Student: The target is a cysteine dioxygenase from Streptomyces, possibly just one domain of it. Its sequence is MNSDSDLQIAGDLLEVLHLLQPQREHPTTVGEFVGLARRLAADRAQWAPLVRYDATTRWYHRLRTGPGYEVWLLSWVPGQRSRLHDHGPSSGVLTVLEGELTERTPHGDHRLGTGAQRVFAPGYVHEVVNDSLEGAVSLHVYFPGLTEMPMRSGDGGALEPAAQAARCAQLAGPA

The starting design, a 63-residue minibinder, is MKEITFASKAEKMAFARRIAEKVRSGKLPEPEDGRRRTVRADYRDDDKSYRVRLYGLDPDDLF

Structure prediction before any mutation:
Amino acid sequence: MNSDSDLQIAGDLLEVLHLLQPQREHPTTVGEFVGLARRLAADRAQWAPLVRYDATTRWYHRLRTGPGYEVWLLSWVPGQRSRLHDHGPSSGVLTVLEGELTERTPHGDHRLGTGAQRVFAPGYVHEVVNDSLEGAVSLHVYFPGLTEMPMRSGDGGALEPAAQAARCAQLAGPA
Amino acid sequence: MKEITFASKAEKMAFARRIAEKVRSGKLPEPEDGRRRTVRADYRDDDKSYRVRLYGLDPDDLF
């Protein structure tokens, strides 16, 4: 709990000032990463011109690298999917920027329309797929970032052959 | 590079879906020149052109 109203400590102002934590310069909490993703999603001019669709290899682009996190932009032609996977030690925030995606889990499916956000804990297992008839775009924040893990797959809809044998349980990649 | 122009966004995306299905099922034709097969389905090129660009693939093999 941050309570700046408690800063009225008389007599010890100089000692109290060293105890005041400066505002963090970058996101470090789940809520802050959710907010970052919302702000990036709203700034359409920064991401929309970058988007490409590739029906042979799911397209992805690393939009930002920050301290302890990465932001990835993904597109999905109809029928493209991430296959069942988790993100290893990383947590993630998925935000749908255009179209819709379906998250599939062992316990059911969740439809994610434009603007929907999902937060994933480390080890969470799911598959993301575009079951619609239109293209979809999503923004993914990973903390820690995926390049801070042994990421050996191409995230544009195809994995390296060595990674594909482990796909059903633990796929690396955005989403 | 070869190019297909569709009359609508829906037709373009239906074609893109069919390609994604061929990739998933292992039925995408072998490339003519040994290059990586790529089907680009971008929407940013113009107001009403729904183009797909093919690399290493022949349109006649994909319909």

Where does it sit?

Tutor: Mostly on target loops: V51 to T57, V77 and P78, and L133 to G135. The binder's second strand pairs with the first stretch, and its first helix reaches all three. Every structure here, like every gain, loss or tie, is a computational estimate.

Student: Each step tries replacements on the incumbent, the best binder so far. How is predicted binding affected by A20→K and R37→N?

Tutor: Very negatively. Helix residue A20 sits close to target A55, V77, P78 and Q80, perhaps leaving no room for lysine. Loop residue R37 has a backbone hydrogen bond with target T56. The variant has no reliable placement, so either replacement could be responsible.

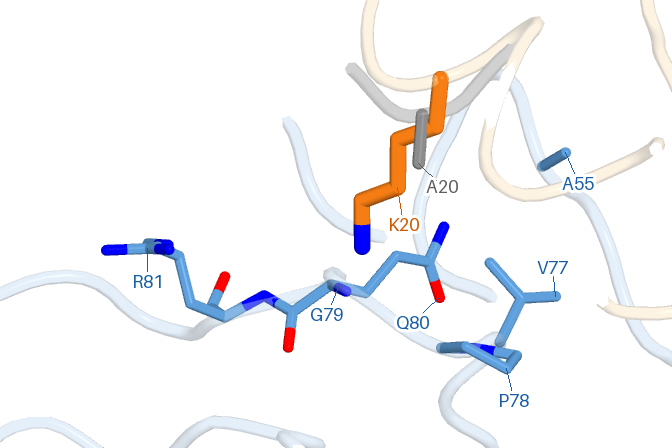
A20→K overlaid on the earlier pose near target A55, V77, P78 and Q80, with the old side chain gray, the new one orange and target residues blue. Here and below, any dashes link polar atoms that lie close in one sampled model; some don't hold up in repeat predictions, and the text doesn't count them.

Student: Is R17→K with A41→G a predicted upgrade or downgrade?

Tutor: A downgrade, with an uncertain pose. The incumbent's R17, in the helix, rests on target P78, and its strand residue A41 pairs with target Y53. Lysine offers less surface, and flexible glycine may loosen the strand.

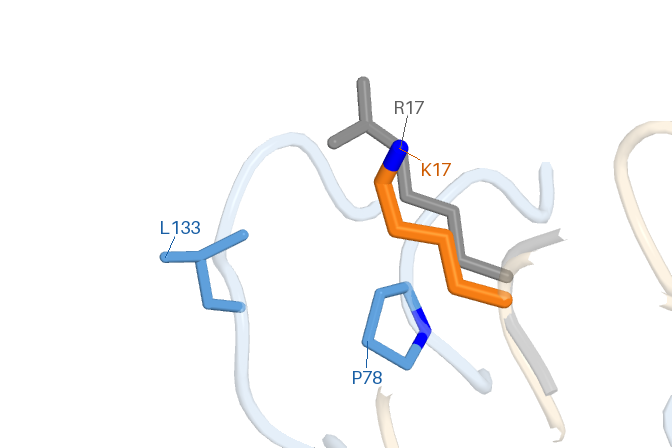
R17→K with target P78 and L133.

Student: After K22→L and R37→Y, does the modelled binder attach better?

Tutor: No, less well. K22, in the helix, has no lasting target contact to lose. Tyrosine at 37 might disturb the loop beside target T56, but the pose is too doubtful to tell.

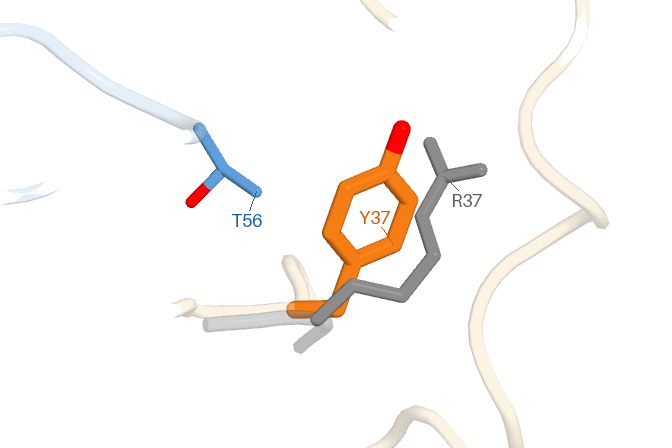
R37→Y with target T56.

Student: Would L28→F and R44→D change predicted binding?

Tutor: Yes, it becomes much weaker. Binder L28, in a loop, grazes target T56, and binder R44, on the strand, lies near target R52. Aspartate ought to relieve that like-charge repulsion, yet no dependable pose emerges, and the contacts don't explain why.

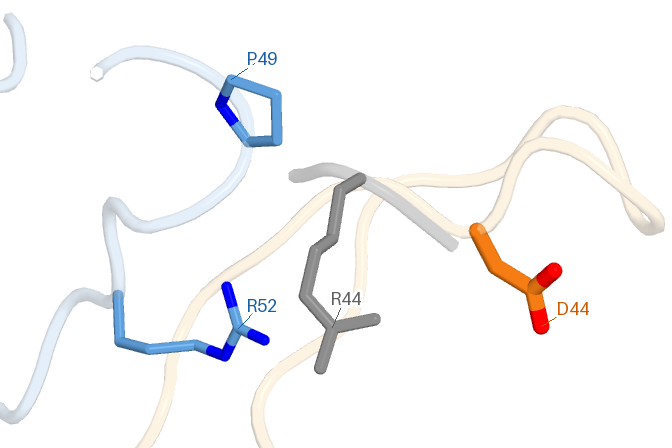
R44→D overlaid on the earlier pose, with target P49 and R52.

Student: What would you expect from V23→I and A41→V?

Tutor: Expect much weaker binding. Helix residue V23 leans on target T56, and A41 pairs with target Y53. Both replacements add bulk at the interface, but without a trustworthy pose, neither can be singled out.

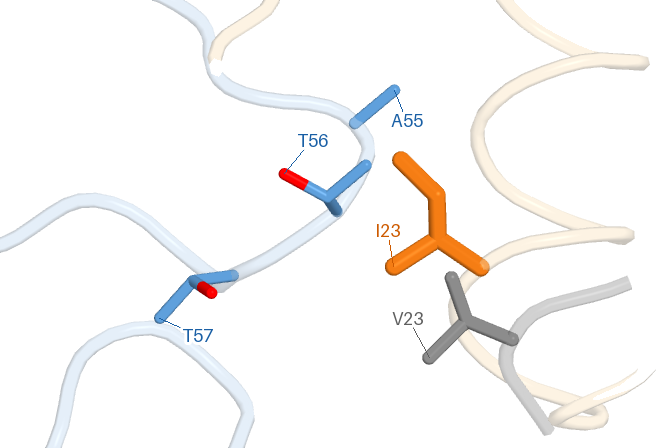
V23→I overlaid on the earlier pose, with target A55, T56 and T57.

Student: How do A10→R, R37→S and D42→Q affect predicted binding?

Tutor: Positively, and this becomes the incumbent. Helix position 10 makes no regular contact before or after. S37 gives up the backbone bond to target T56, and Q42, on the strand, loses the salt bridge to target R52. Binder M13 and V39 also lose some packing, so the contacts don't account for the gain.

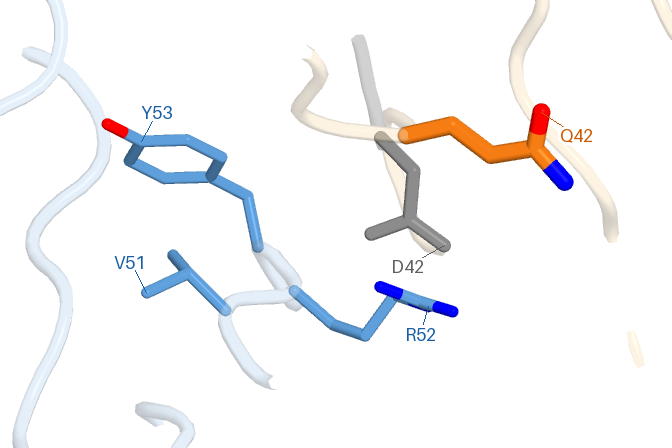
D42→Q with target V51, R52 and Y53.

Student: Upgrade or downgrade, in the prediction, for A16→K with Y43→E?

Tutor: A large downgrade, leaving the pose unresolved. Helix residue A16 brushes target A55 and V77, while strand residue Y43 lies against target Y53. Both replacements put charge against largely nonpolar surface, where shedding water is probably costly.

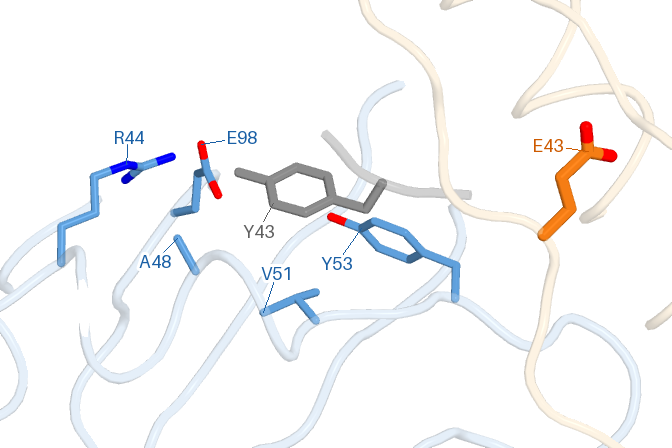
Y43→E overlaid on the earlier pose, with target V51, Y53 and E98.

Student: Is the binder predicted to attach better after K9→N and A41→V?

Tutor: Yes, better, and both are kept. In the helix, N9 trades lysine's salt bridge with target E134 for a hydrogen bond. Where A41 only skims target Y53, V41 pairs with its backbone and nestles against it. The pose shifts, restoring binder M13's contact with target Y53, and those of S37 and V39 with target T56. Valine suits strands, which may help, though it has now appeared in both a loss and a gain, with different companions.

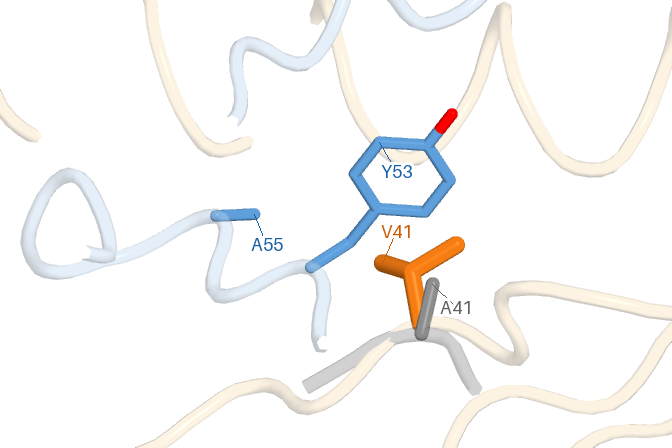
A41→V with target Y53 and A55.

Student: Would A16→P, R17→I and Y43→F make any difference to computed binding?

Tutor: Yes, it weakens greatly, with no credible pose. Binder A16 and R17 rest on target V77 and P78 respectively. Binder Y43 contacts target V51, Y53 and E98, hydrogen-bonding to the last. Proline tends to break helices, and phenylalanine lacks tyrosine's hydroxyl, so there are several suspects.

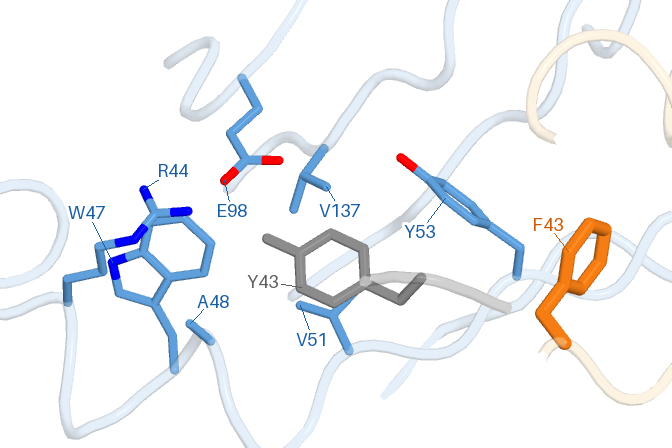
Y43→F overlaid on the earlier pose, with target V51, Y53 and E98.

Student: What should I expect from R17→K and I19→A?

Tutor: Expect far weaker binding. These helix positions lose their hold on target P78 and A55 respectively. The binder shifts, and its S37 and V39 lose contacts with target T56. Smaller side chains plausibly leave the helix less well supported.

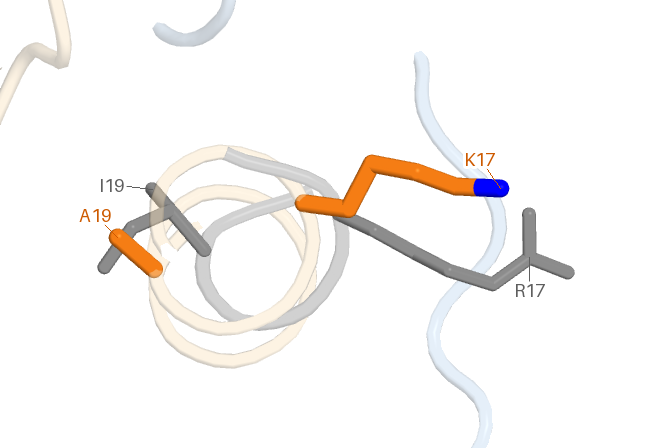
R17→K and I19→A, with the old binder overlaid on the new pose.

Student: How is modelled binding affected by S37→R and V39→Y?

Tutor: Very negatively. The loop loses its backbone bond to target T56. On the strand, V39 pairs with target A55, whereas Y39 only lies against target T56. Binder V41 moves from target Y53 to A55, so the strand slips out of register, perhaps to accommodate the ring.

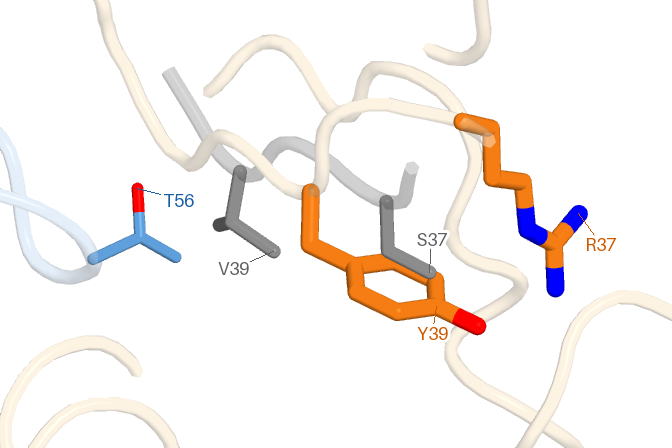
V39→Y and S37→R near target T56, with the old binder overlaid on the new pose.

Student: Is V23→A with R24→M a computed upgrade or downgrade?

Tutor: Neither; a sideways move, so the incumbent stays. In the helix, A23 still reaches target T56, and M24 swaps a like-charge approach to target R81 for contact with Q80. Binder L28 gains packing on target T56 while V39 loses a backbone bond to it, so the effects may cancel.

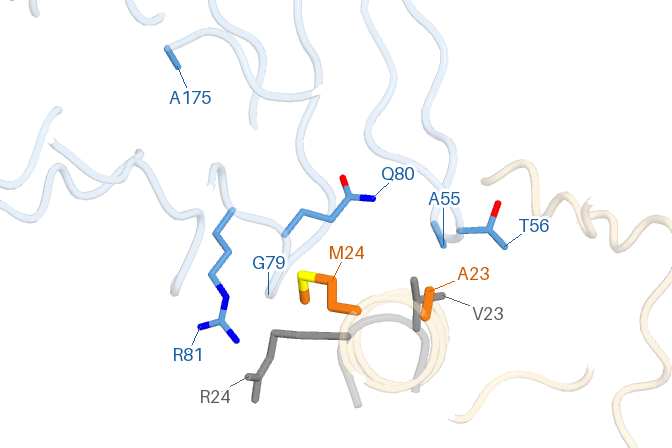
R24→M and V23→A with target T56, Q80 and R81.

Student: With R24→Y and Y43→I, does the model attach better?

Tutor: No, less well. Y24 lies against target Q80, R81 and R83 and hydrogen-bonds to R81's backbone. But I43 loses target V51 and E98 and pairs with Y53, while binder V41 takes over target A55 from V39. The slipped register may outweigh the new contacts.

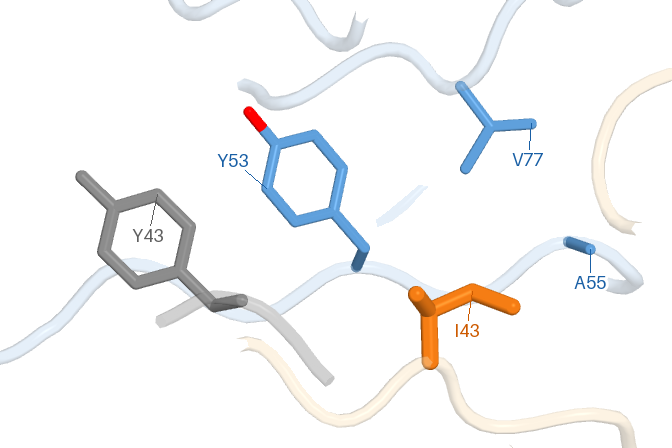
Y43→I near target Y53, A55 and V77, with the old binder overlaid on the new pose.

Student: Would K12→S and E30→P leave predicted binding any different?

Tutor: Yes, stronger, giving a new incumbent. Neither position, 12 in the helix or 30 in a loop, holds the target before or after. The pose shifts: binder N9 exchanges its hydrogen bond to target E134 for packing there and a bond to G135's backbone. Binder M13 gains target V77, while binder A16 loses it and I19 loses target A55. The benefit seems indirect; proline might stiffen the loop, but its share is unknown.

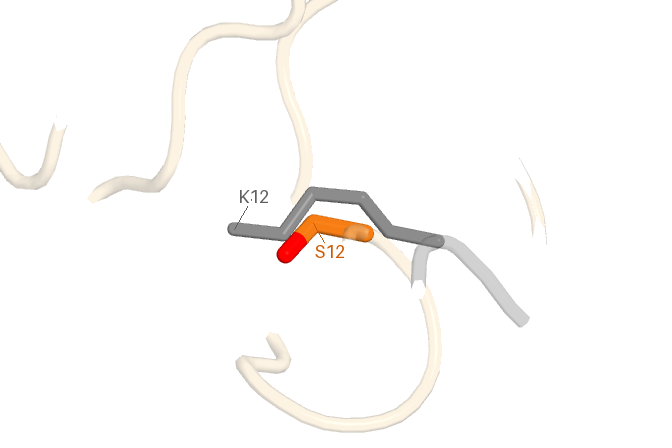
K12→S, with no target residue close enough to draw.

Student: What would you expect of K2→S and P59→L?

Tutor: Expect weaker binding. Neither binder position, 2 in the first strand or 59 in a loop, engages the target with either side chain. The contacts offer no explanation, though the binder's own fold could be affected.

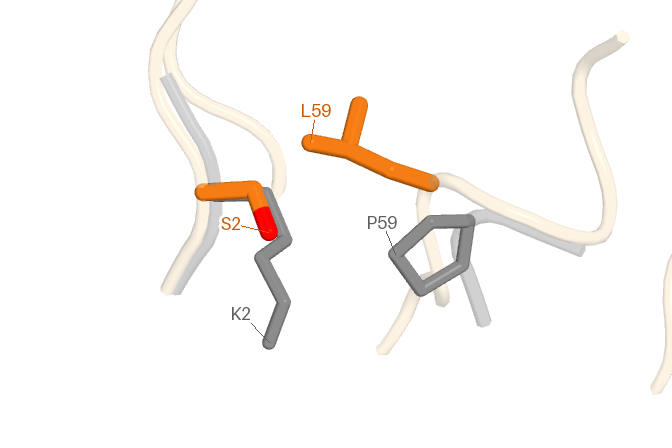
K2→S and P59→L, with no target residue close enough to draw.

Student: How do N9→K, R10→A and D46→A affect computed binding?

Tutor: Very negatively. K9 scarcely reaches target E134 and lacks asparagine's bond to G135. R10 by now rests on target L133, a contact alanine loses, and binder M13 parts from target E134. Loop position 46 stays clear of the target throughout. A looser helix end is the likely cause.

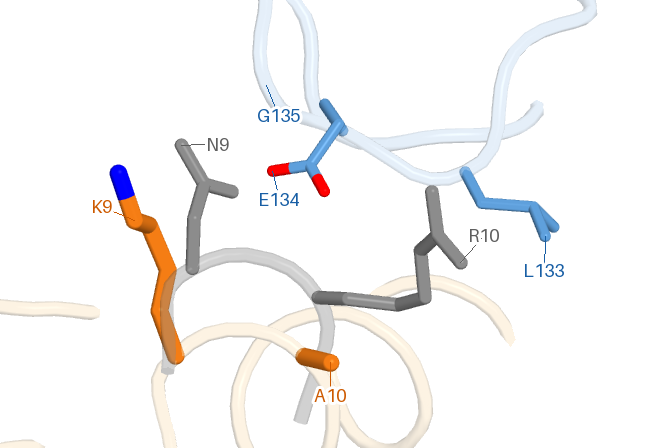
N9→K and R10→A with target L133, E134 and G135.

Student: Is R10→Y with A16→Y an upgrade or a downgrade in the model?

Tutor: A large downgrade, and the binder's placement is unclear. It gives up the arginine lying on target L133 and puts a ring where alanine just reaches target A55. Crowding is possible, but unproven.

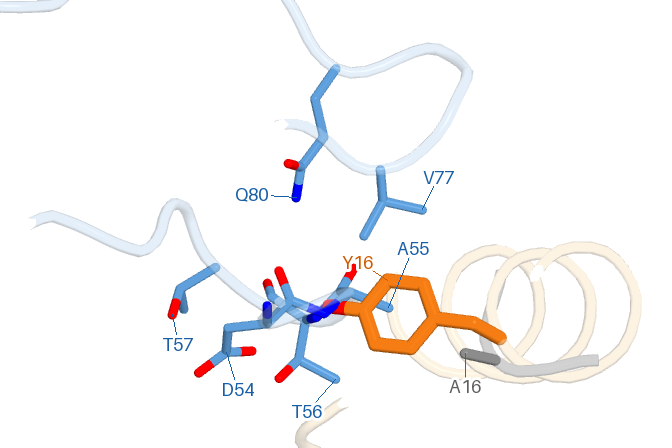
A16→Y overlaid on the earlier pose, with target D54, A55, T56 and V77.

Student: After R10→E and R40→K, is attachment predicted to improve?

Tutor: No, it is far poorer, without a convincing pose. The incumbent's R40, on the strand, lies along target Y53 and D54 and forms a salt bridge with D54. Lysine keeps the charge but not arginine's flat, multiply bonding tip. Glutamate at 10 may also sit badly by target L133 and the acidic E134.

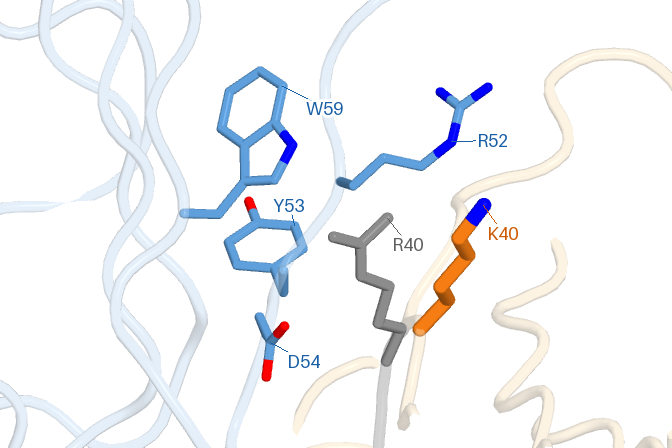
R40→K overlaid on the earlier pose, with target R52, Y53, D54 and W59.

Student: Would A16→M and T38→I alter predicted binding?

Tutor: Yes, it weakens. M16 spreads over target Y53, D54, A55 and V77. On the strand, where T38 hardly meets target T56, I38 presses against it and pairs with target A55. But the binder shifts, its N9 losing target G135 and its R10 losing target L133. The added contacts appear to come at the cost of a better seating.

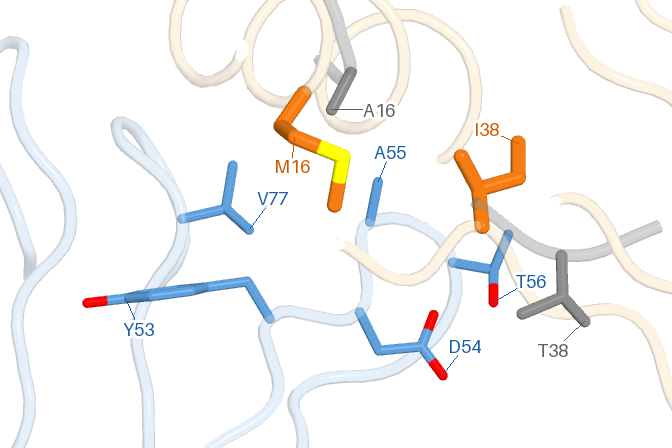
A16→M and T38→I with target Y53, D54, A55, T56 and V77.

Student: Which design comes out best overall?

Tutor: The one carrying K9→N, A10→R, K12→S, E30→P, R37→S, A41→V and D42→Q. It is predicted to bind far better than the start, with a confidently modelled interface. Its sequence is MKEITFASNRESMAFARRIAEKVRSGKLPPPEDGRRSTVRVQYRDDDKSYRVRLYGLDPDDLF

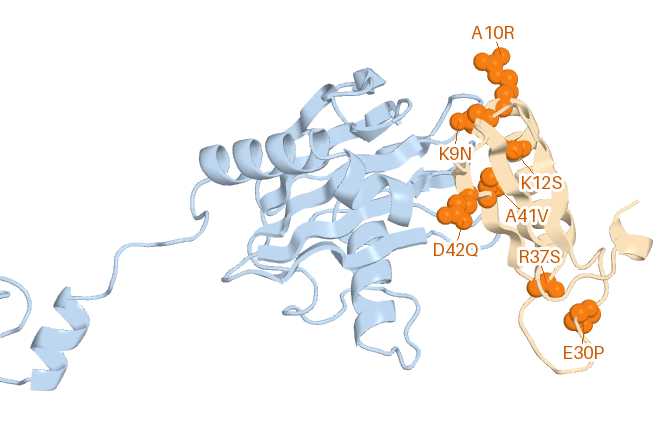
The final complex, with the target pale blue, the binder pale orange and side chains that differ from the start as orange spheres.

Student: So what does this target want from a binder?

Tutor: The predictions favor a strand held in register, with compact, branched V39 and V41 pairing with target A55 and Y53. Beside them, binder R40 forms a salt bridge with target D54, and Q42 rests on target R52.

On the helix, they favor a short polar N9 bonding to target G135's backbone, and long side chains lying across the loops: R10 on target L133, M13 on target Y53, V77, P78, E134 and G135, and R17 on target V77 and P78. Small A20 fits against target A55 and T56.

They disfavor bulk, charge or proline at binder position 16, lysine at 17, 20 or 40, a ring at 39, and giving up R10 or Y43. Since replacements always come in groups, each preference is an inference. Extra contacts do not guarantee a predicted gain, especially when the strand slips or the helix loses the target loop around E134.